# Minibinder design against an RNase A-like domain-containing protein from Dorea

Target sequence: MGYREYEKKLEYYQKLYDKTYMKIFFASLGDFGHMDEFHINMSNYKLKERLVKNDKEKKLKMASSFYGQKEEILKMTQDLLVDSAEELAEYMADEDDDEPWILMGNLSNNVTGRAFLRDRSHDWKEGPLTCSRFIIAIQKNHDGERFHVTSCYPVF

Starting binder: MNAEIKWLERRIARAKGYLMFLIENLRQKDFDEEERKEVIEEIREAMERIYELLIELEEEMKK

Modelled complex:
């Protein structure tokens, strides 16, 4: 695509994804990126079980979770998305960009993160590892006009 | 005006972020040989995309 075409699409998405819209949208969703199922206050047993038993998650070699008040964890992740609204509009306006868009954030003071890594011997690695950051992975929907959060989890 | 240069720089920044994510996955995750080959190929493709964007950026800077 050329810059003039991009610029017109950028104006469209900038109007669509202003910060007020983003706050309301993510507040109405609550959870995203499978956080409730896999990444919020997960026991050590559940993280290890996910690494050992869940072959549907092919290539899953790390399982991590946030720990703290759920409302603070959701706010932390939503704040990163809202603060990235301009960059989201740019990502959506760039029709040639088909890659996942990776956001990186730091954990809030009241949120911690842990991870377990899979051992090559097909057992899991002992002891929780501390995470200091988190990612949000965003992809465009097949229609090319909408997006979704595919993943949100702590990382090192 | 720097609008087209800024546009290309932002595309490069997104591509760089994805490349770093792939590299961290390769370094921190326990892949079997086939999985490792797939990630290495994705890394190669991401690097080629960044190279192409850098060429476009240089051409735009000459204007």
């Amino acid at each position: 695509m050329g810059y003039r075409e991009y610029e017109k699409k950028l104006e469209y998405y900038q109007k669509l994804y202003d910060k007020t819209y983003m706050k309301i949208f993510f507040a109405s969703l609550g959870d995203f990126g499978h956080m409730d199922e896999f990444h919020i206050n997960m026991s050590n047993y559940k993280l290890k079980e996910r690494l050992v038993k869940n072959d549907k998650e092919k290539k899953l070699k790390m399982a991590s979770s946030f720990y703290g008040q759920k409302e603070e964890i959701l706010k932390m992740t939503q704040d990163l998305l809202v603060d990235s609204a301009e960059e989201l509009a740019e990502y959506m306006a760039d029709e040639d960009d088909d890659e996942p868009w990776i956001l990186m954030g730091n954990l809030s003071n009241n949120v911690t993160g842990r991870a377990f890594l899979r051992d090559r011997s097909h057992d899991w690695k002992e002891g929780p590892l501390t995470c200091s950051r988190f990612i949000i992975a965003i992809q465009k929907n097949h229609d090319g006009e909408r997006f979704h959060v595919t993943s949100c989890y702590p990382v090192f | 005006m720097n609008a087209e240069i800024k546009w290309l720089e932002r595309r490069i920044a997104r591509a760089k972020g994805y490349l770093m994510f792939l590299i961290e996955n390769l370094r921190q995750k326990d892949f079997d040989e086939e999985e490792r080959k797939e990630v290495i190929e994705e890394i190669r493709e991401a690097m080629e995309r960044i190279y192409e964007l850098l060429i476009e950026l240089e051409e735009e800077m000459k204007k």

All structures and binding effects described here were computed rather than measured.

## Charged sites and the binder's N-terminus

The variant combining R11E, E38G and R49F was computed to be highly unfavorable relative to the starting design, which remained the reference. Binder R11 had formed salt bridges with target D94 and D96, E38 with target K59, and R49 with target E99. No reliable pose emerged for the variant. Placing glutamate beside aspartates probably caused repulsion, but every mutation removed a charge pairing, so none could be singled out.

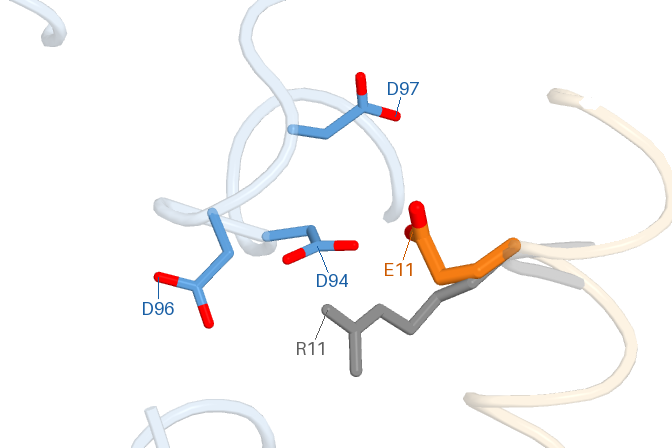
R11E overlaid on the earlier pose near target D94, D96 and D97, with the old side chain in gray, the new one in orange and target residues in blue. The close-ups each come from a single predicted structure, whose polar contacts are dashed; the text follows the consensus of the predictions, so the two can differ.

A3G outperformed the starting design in silico and became the reference. The alanine in helix 1 had rested against target Y3, which glycine only grazed. Binder W7 gained packing and a hydrogen bond with target D94, while R11 stopped packing there. Removing the methyl group may have let the helix settle more comfortably.

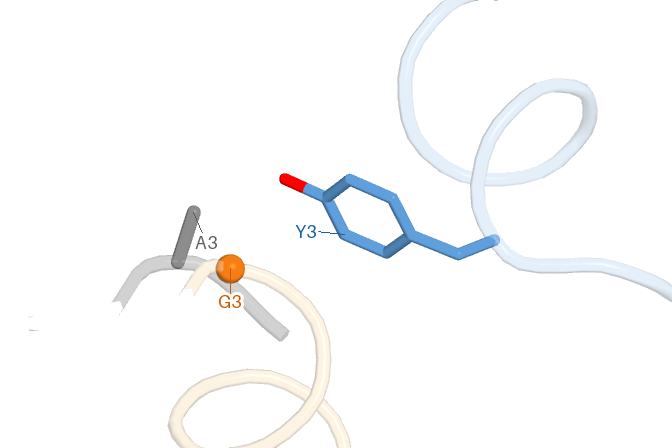
A3G beside target Y3.

## The end of helix 1 and the loop

With Q28R and K29Y, the modelled interface improved, and both were carried forward. Q28 had lain against target K61. In a shifted pose, R28 packed on target L60, M62 and Y153 and formed a backbone hydrogen bond with K61, despite the nearby positive charge of target R50. At loop position 29, a salt bridge to target E126 gave way to tyrosine packing on L60, and binder K6 gained salt bridges to target E86 and E90. The broader nonpolar contact plausibly helped, though the mutations were not tested separately.

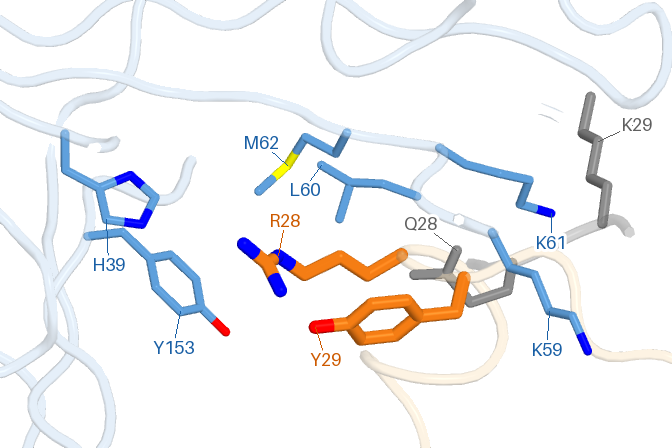
Q28R and K29Y near target L60, K61, M62 and Y153, with the old binder overlaid on the new pose.

A variant carrying F21N, R28A and E35D was expected to be a much weaker binder than the reference. Binder F21 had packed on target I102 and I135, which asparagine scarcely reached, and A28 traded the arginine's contacts for target F156 as the pose moved. In helix 2, D35 gained a salt bridge to target R118. That apparently could not offset the lost hydrophobic packing.

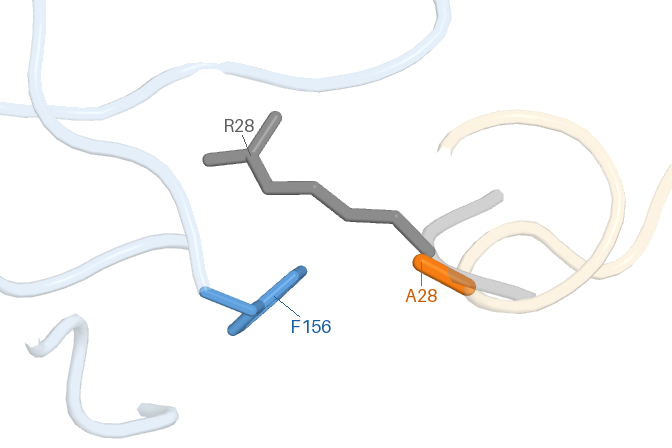
R28A near target F156, with the old binder overlaid on the new pose.

D30Y underperformed in silico and was dropped. The loop aspartate had formed salt bridges with target R118 and R120 and a backbone hydrogen bond with K59. Tyrosine lost these and only packed on target D119 and R120, suggesting that this basic patch suited a negative charge better than a ring.

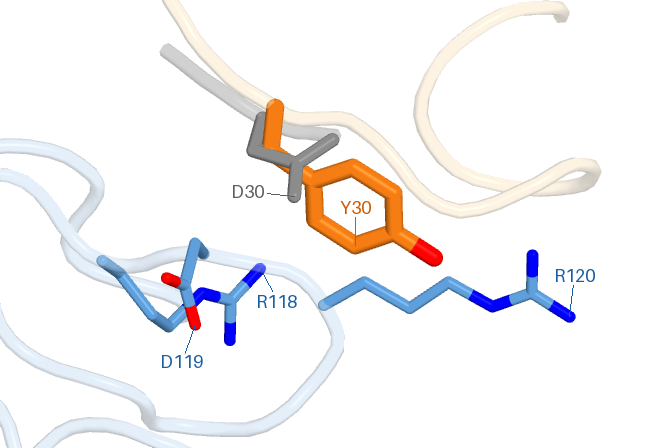
D30Y near target R118, D119 and R120, with the old binder overlaid on the new pose.

## Along helix 1

The modelled interface deteriorated sharply with G3N and L26F. Asparagine restored packing on target Y3, while F26 lost the leucine's marginal contact with target K61. Salt bridges from binder K6 to target E86 and E90, and from R10 to target E87, disappeared. A side chain at position 3 may have displaced the helix, although L26F could also have contributed.

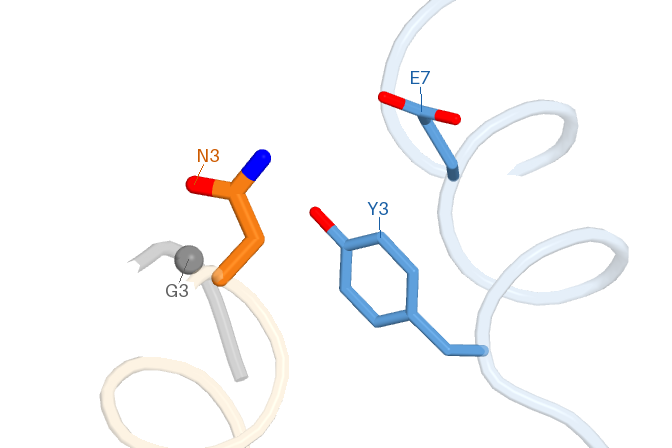
G3N near target Y3 and E7.

Together, E4V, W7F and F21Y were computed to be roughly neutral, and the reference was kept. V4 still packed on target Y3, and Y21 on target I102 and I135. F7 retained target Y3 and Y6 but lost the tryptophan's contacts with M1 and G2, and it packed on D94 instead of hydrogen bonding to it. Both aromatic sites thus seemed to tolerate another ring, at least in this combination.

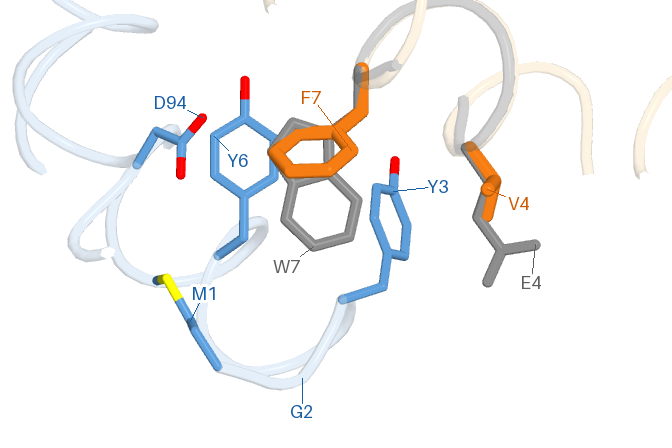
W7F and E4V near target M1, G2, Y3, Y6 and D94.

Y18F, F21R and E35D together underperformed by a wide margin in silico. Without its hydroxyl, binder residue 18 lost its hydrogen bond to target E99 and packed only on P100. R21 kept target I135 but lost I102, while D35 gained salt bridges to target K59 and K61. A charge on the hydrophobic patch was a likely liability, in line with the earlier variant containing polar N21, but neither substitution was isolated.

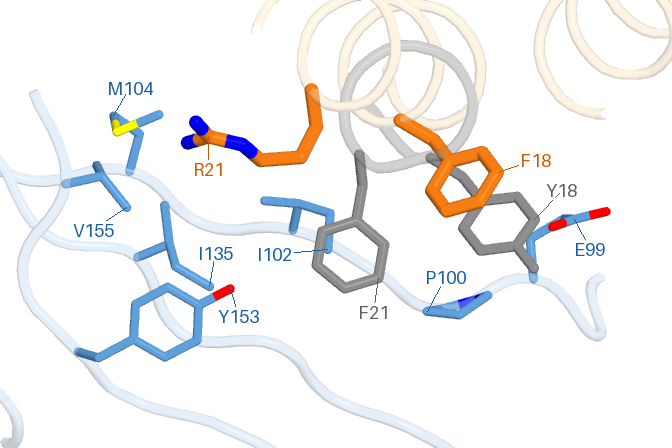
F21R and Y18F near target E99, P100, I102 and I135.

G3D was computed to be unfavorable. The aspartate packed on target Y3 but sat close to the like charge of target E7. Binder W7 lost its contact with target M1 and its hydrogen bond to D94, and K6 lost its salt bridge to target E90. Since alanine had also trailed glycine, bulk probably mattered as well as charge.

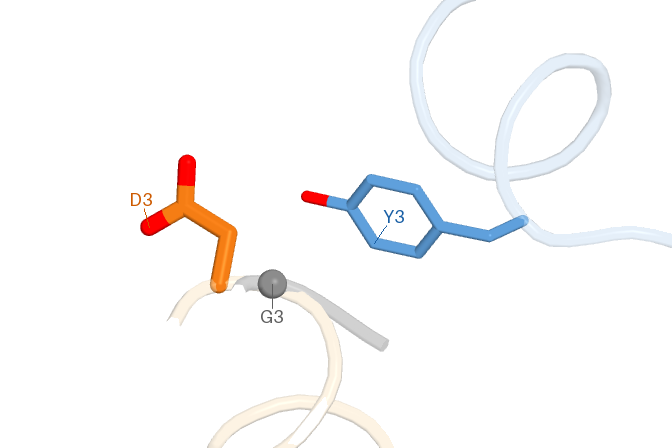
G3D beside target Y3.

## The target's 58–62 segment and hydrophobic strands

Pairing E4D with Y29L gave what was expected to be a far weaker binder. D4 still packed on target Y3, whereas L29 lay against target K61 instead of L60. The salt bridges from binder K6 to target E86 and E90, and from R10 to E87, were lost. The tyrosine may have helped hold the whole helix in register, although the shorter acid at position 4 was another possible cause.

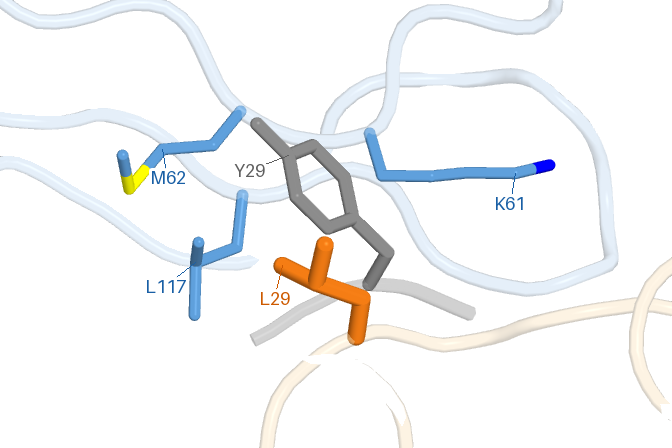
Y29L near target K61, M62 and L117, with the old binder overlaid on the new pose.

E24L was computed to be favorable and entered the reference. The glutamate in helix 1 had made no stable target contact, and leucine only brushed target I135, Y153 and V155. Such light contact explained little on its own, but removing a charge beside these nonpolar strand residues may have made the surface easier to bury.

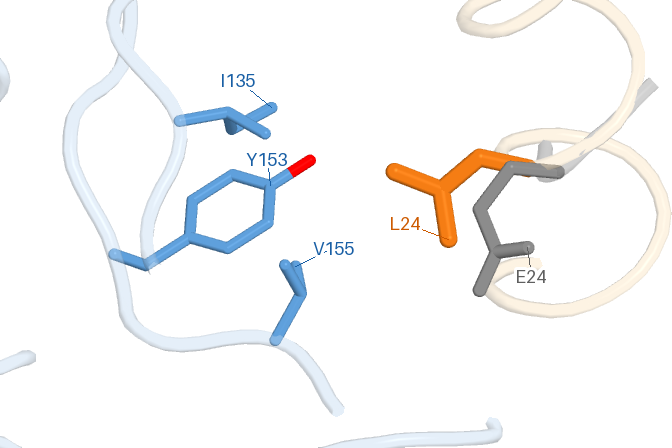
E24L near target I135, Y153 and V155.

## Aromatic and basic side chains of helix 1 and the loop

With W7R, R14V and R27Q, the modelled interface deteriorated greatly. R7 still packed on target Y3 and Y6 and gained salt bridges to D94 and D96, but binder R11 lost its own to those residues. V14 kept packing on target Y91 and W101 without the arginine's salt bridges to D94 and D97. Position 27 remained marginal at target K61. The new arginine seemingly did not compensate for the lost ring and charge pairs.

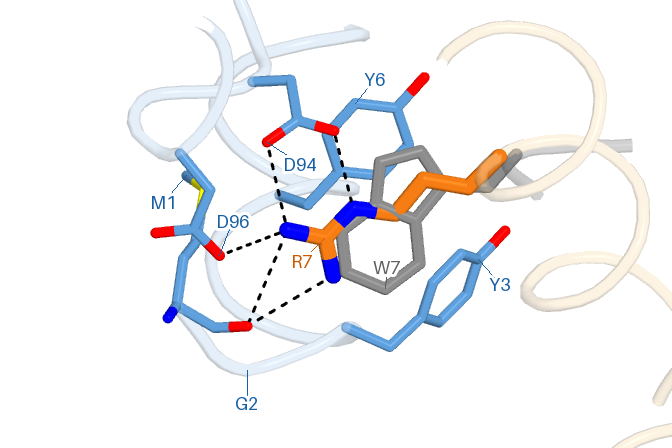
W7R near target M1, G2, Y3, Y6, D94 and D96.

The R10K and R28M variant underperformed the reference in silico. Binder R10 had paired with target E87 and E90, but lysine reached only E90, and binder K6 lost target E86. M28 kept backbone hydrogen bonding and avoided the like charge of target R50, yet stopped packing on L60. Either arginine's reach may have mattered.

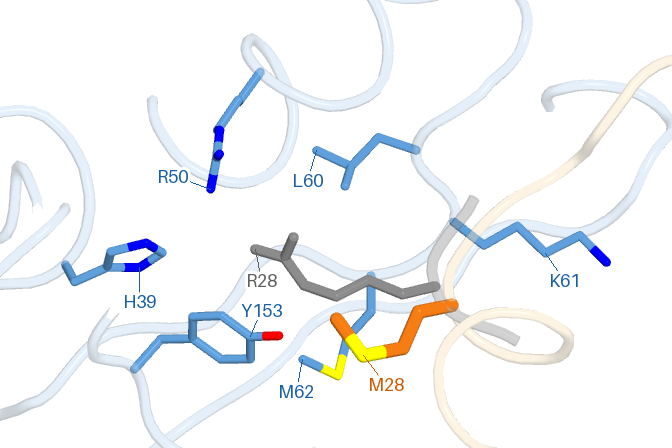
R28M near target R50, L60, K61, M62 and Y153.

M20Q with Y29H was expected to weaken binding. Binder M20 had packed on target M104, whereas glutamine found no lasting partner. H29 kept target L60 but lost K58, and the backbone hydrogen bond from binder L26 to target K61 disappeared. Both mutations reduced nonpolar surface, a plausible shared cost.

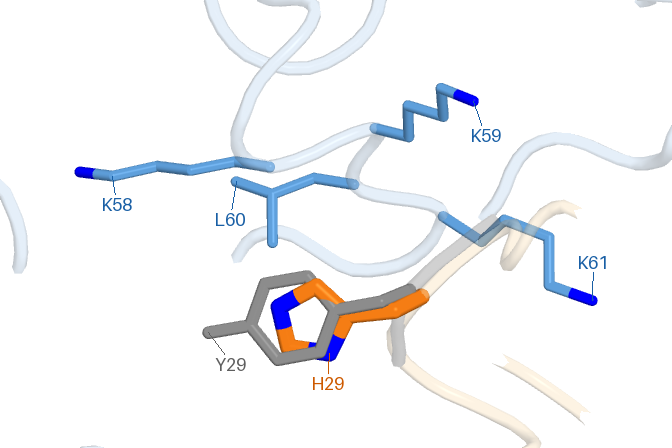
Y29H near target K58, K59, L60 and K61.

The combination of G3P, L24S and L26Y was computed to be strongly unfavorable. Proline packed on target Y3, serine gave up the leucine's light contact with target I135, Y153 and V155, and Y26 lost the backbone hydrogen bond to target K61. The pose shifted, breaking salt bridges to target E86 and E87. The result fitted the preferences for glycine at 3 and leucine at 24, without showing which mutation cost most.

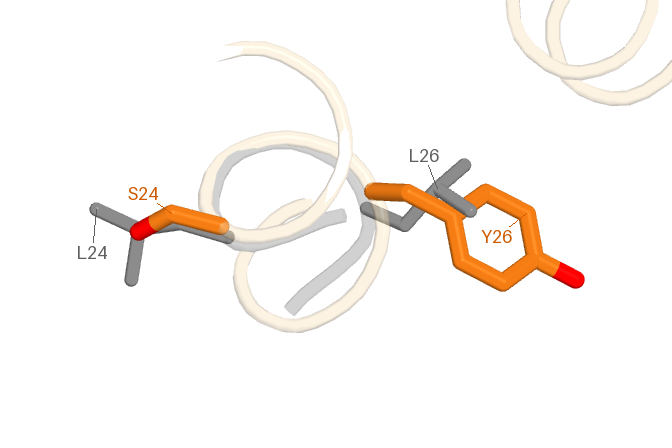
L24S and L26Y, with the old binder overlaid on the new pose and no target residue close enough to be drawn.

## Around target Y3 and E87

A variant with E4V, A13K and Y51A outperformed the reference in silico and replaced it. V4 packed on target Y3 as glutamate had, and position 51 in helix 2 had no stable target contact before or after. K13 formed a salt bridge with target E87, where alanine had made no contact. This was the most visible gain, though its contribution was not isolated.

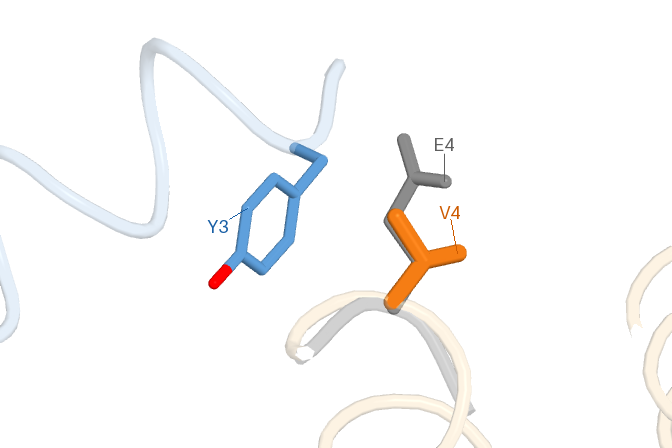
E4V beside target Y3.

The modelled interface deteriorated with R14W, and the arginine was retained. Tryptophan kept the packing on target Y91 and W101, extended it to E87, E90 and D94, and hydrogen bonded to E87. It could not form the arginine's salt bridges to target D94 and D97, however. As with the V14 variant, packing seemed a poor substitute for positive charge here.

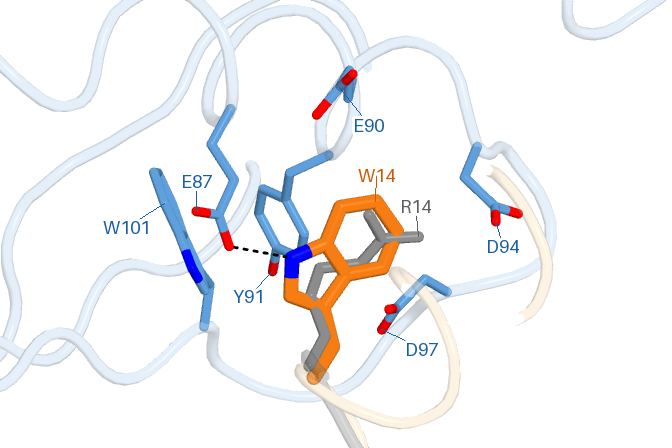
R14W near target E87, E90, Y91, D94, D97 and W101.

## The complete interface

The best design carried A3G, E4V, A13K, E24L, Q28R, K29Y and Y51A. It had a confidently modelled interface and was expected to be a much stronger binder than the starting design.

Final binder: MNGVIKWLERRIKRAKGYLMFLILNLRRYDFDEEERKEVIEEIREAMERIAELLIELEEEMKK

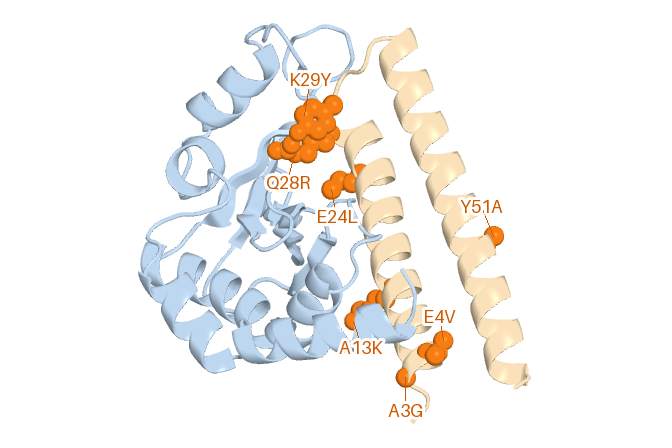
The final complex, with the target in pale blue, the binder in pale orange and side chains that differ from the start as orange spheres.

The predictions favored a helix presenting positive charges to the target's acidic surface: binder K6, R10 and K13 toward target E86, E87 and E90, and R11 and R14 toward D94, D96 and D97. They also favored glycine at binder position 3 and an aromatic residue at 7, against target Y3 and Y6.

Further along, the preferred binder had Y18 hydrogen bonding to target E99, and M20, an aromatic residue at 21 and L24 facing the hydrophobic strands. R28 and Y29 covered the region around target L60, supported by backbone hydrogen bonds, and D30 met the basic patch at target R118.

Variants with a side chain at 3, a polar or charged residue at 21 or 24, a smaller residue at 28 or 29, or no positive charge at 11 or 14 were disfavored, as was tyrosine at 30. The preferences at 3, 14, 24 and 30 rested on single mutations, while the others were inferred from combinations and modelled contacts.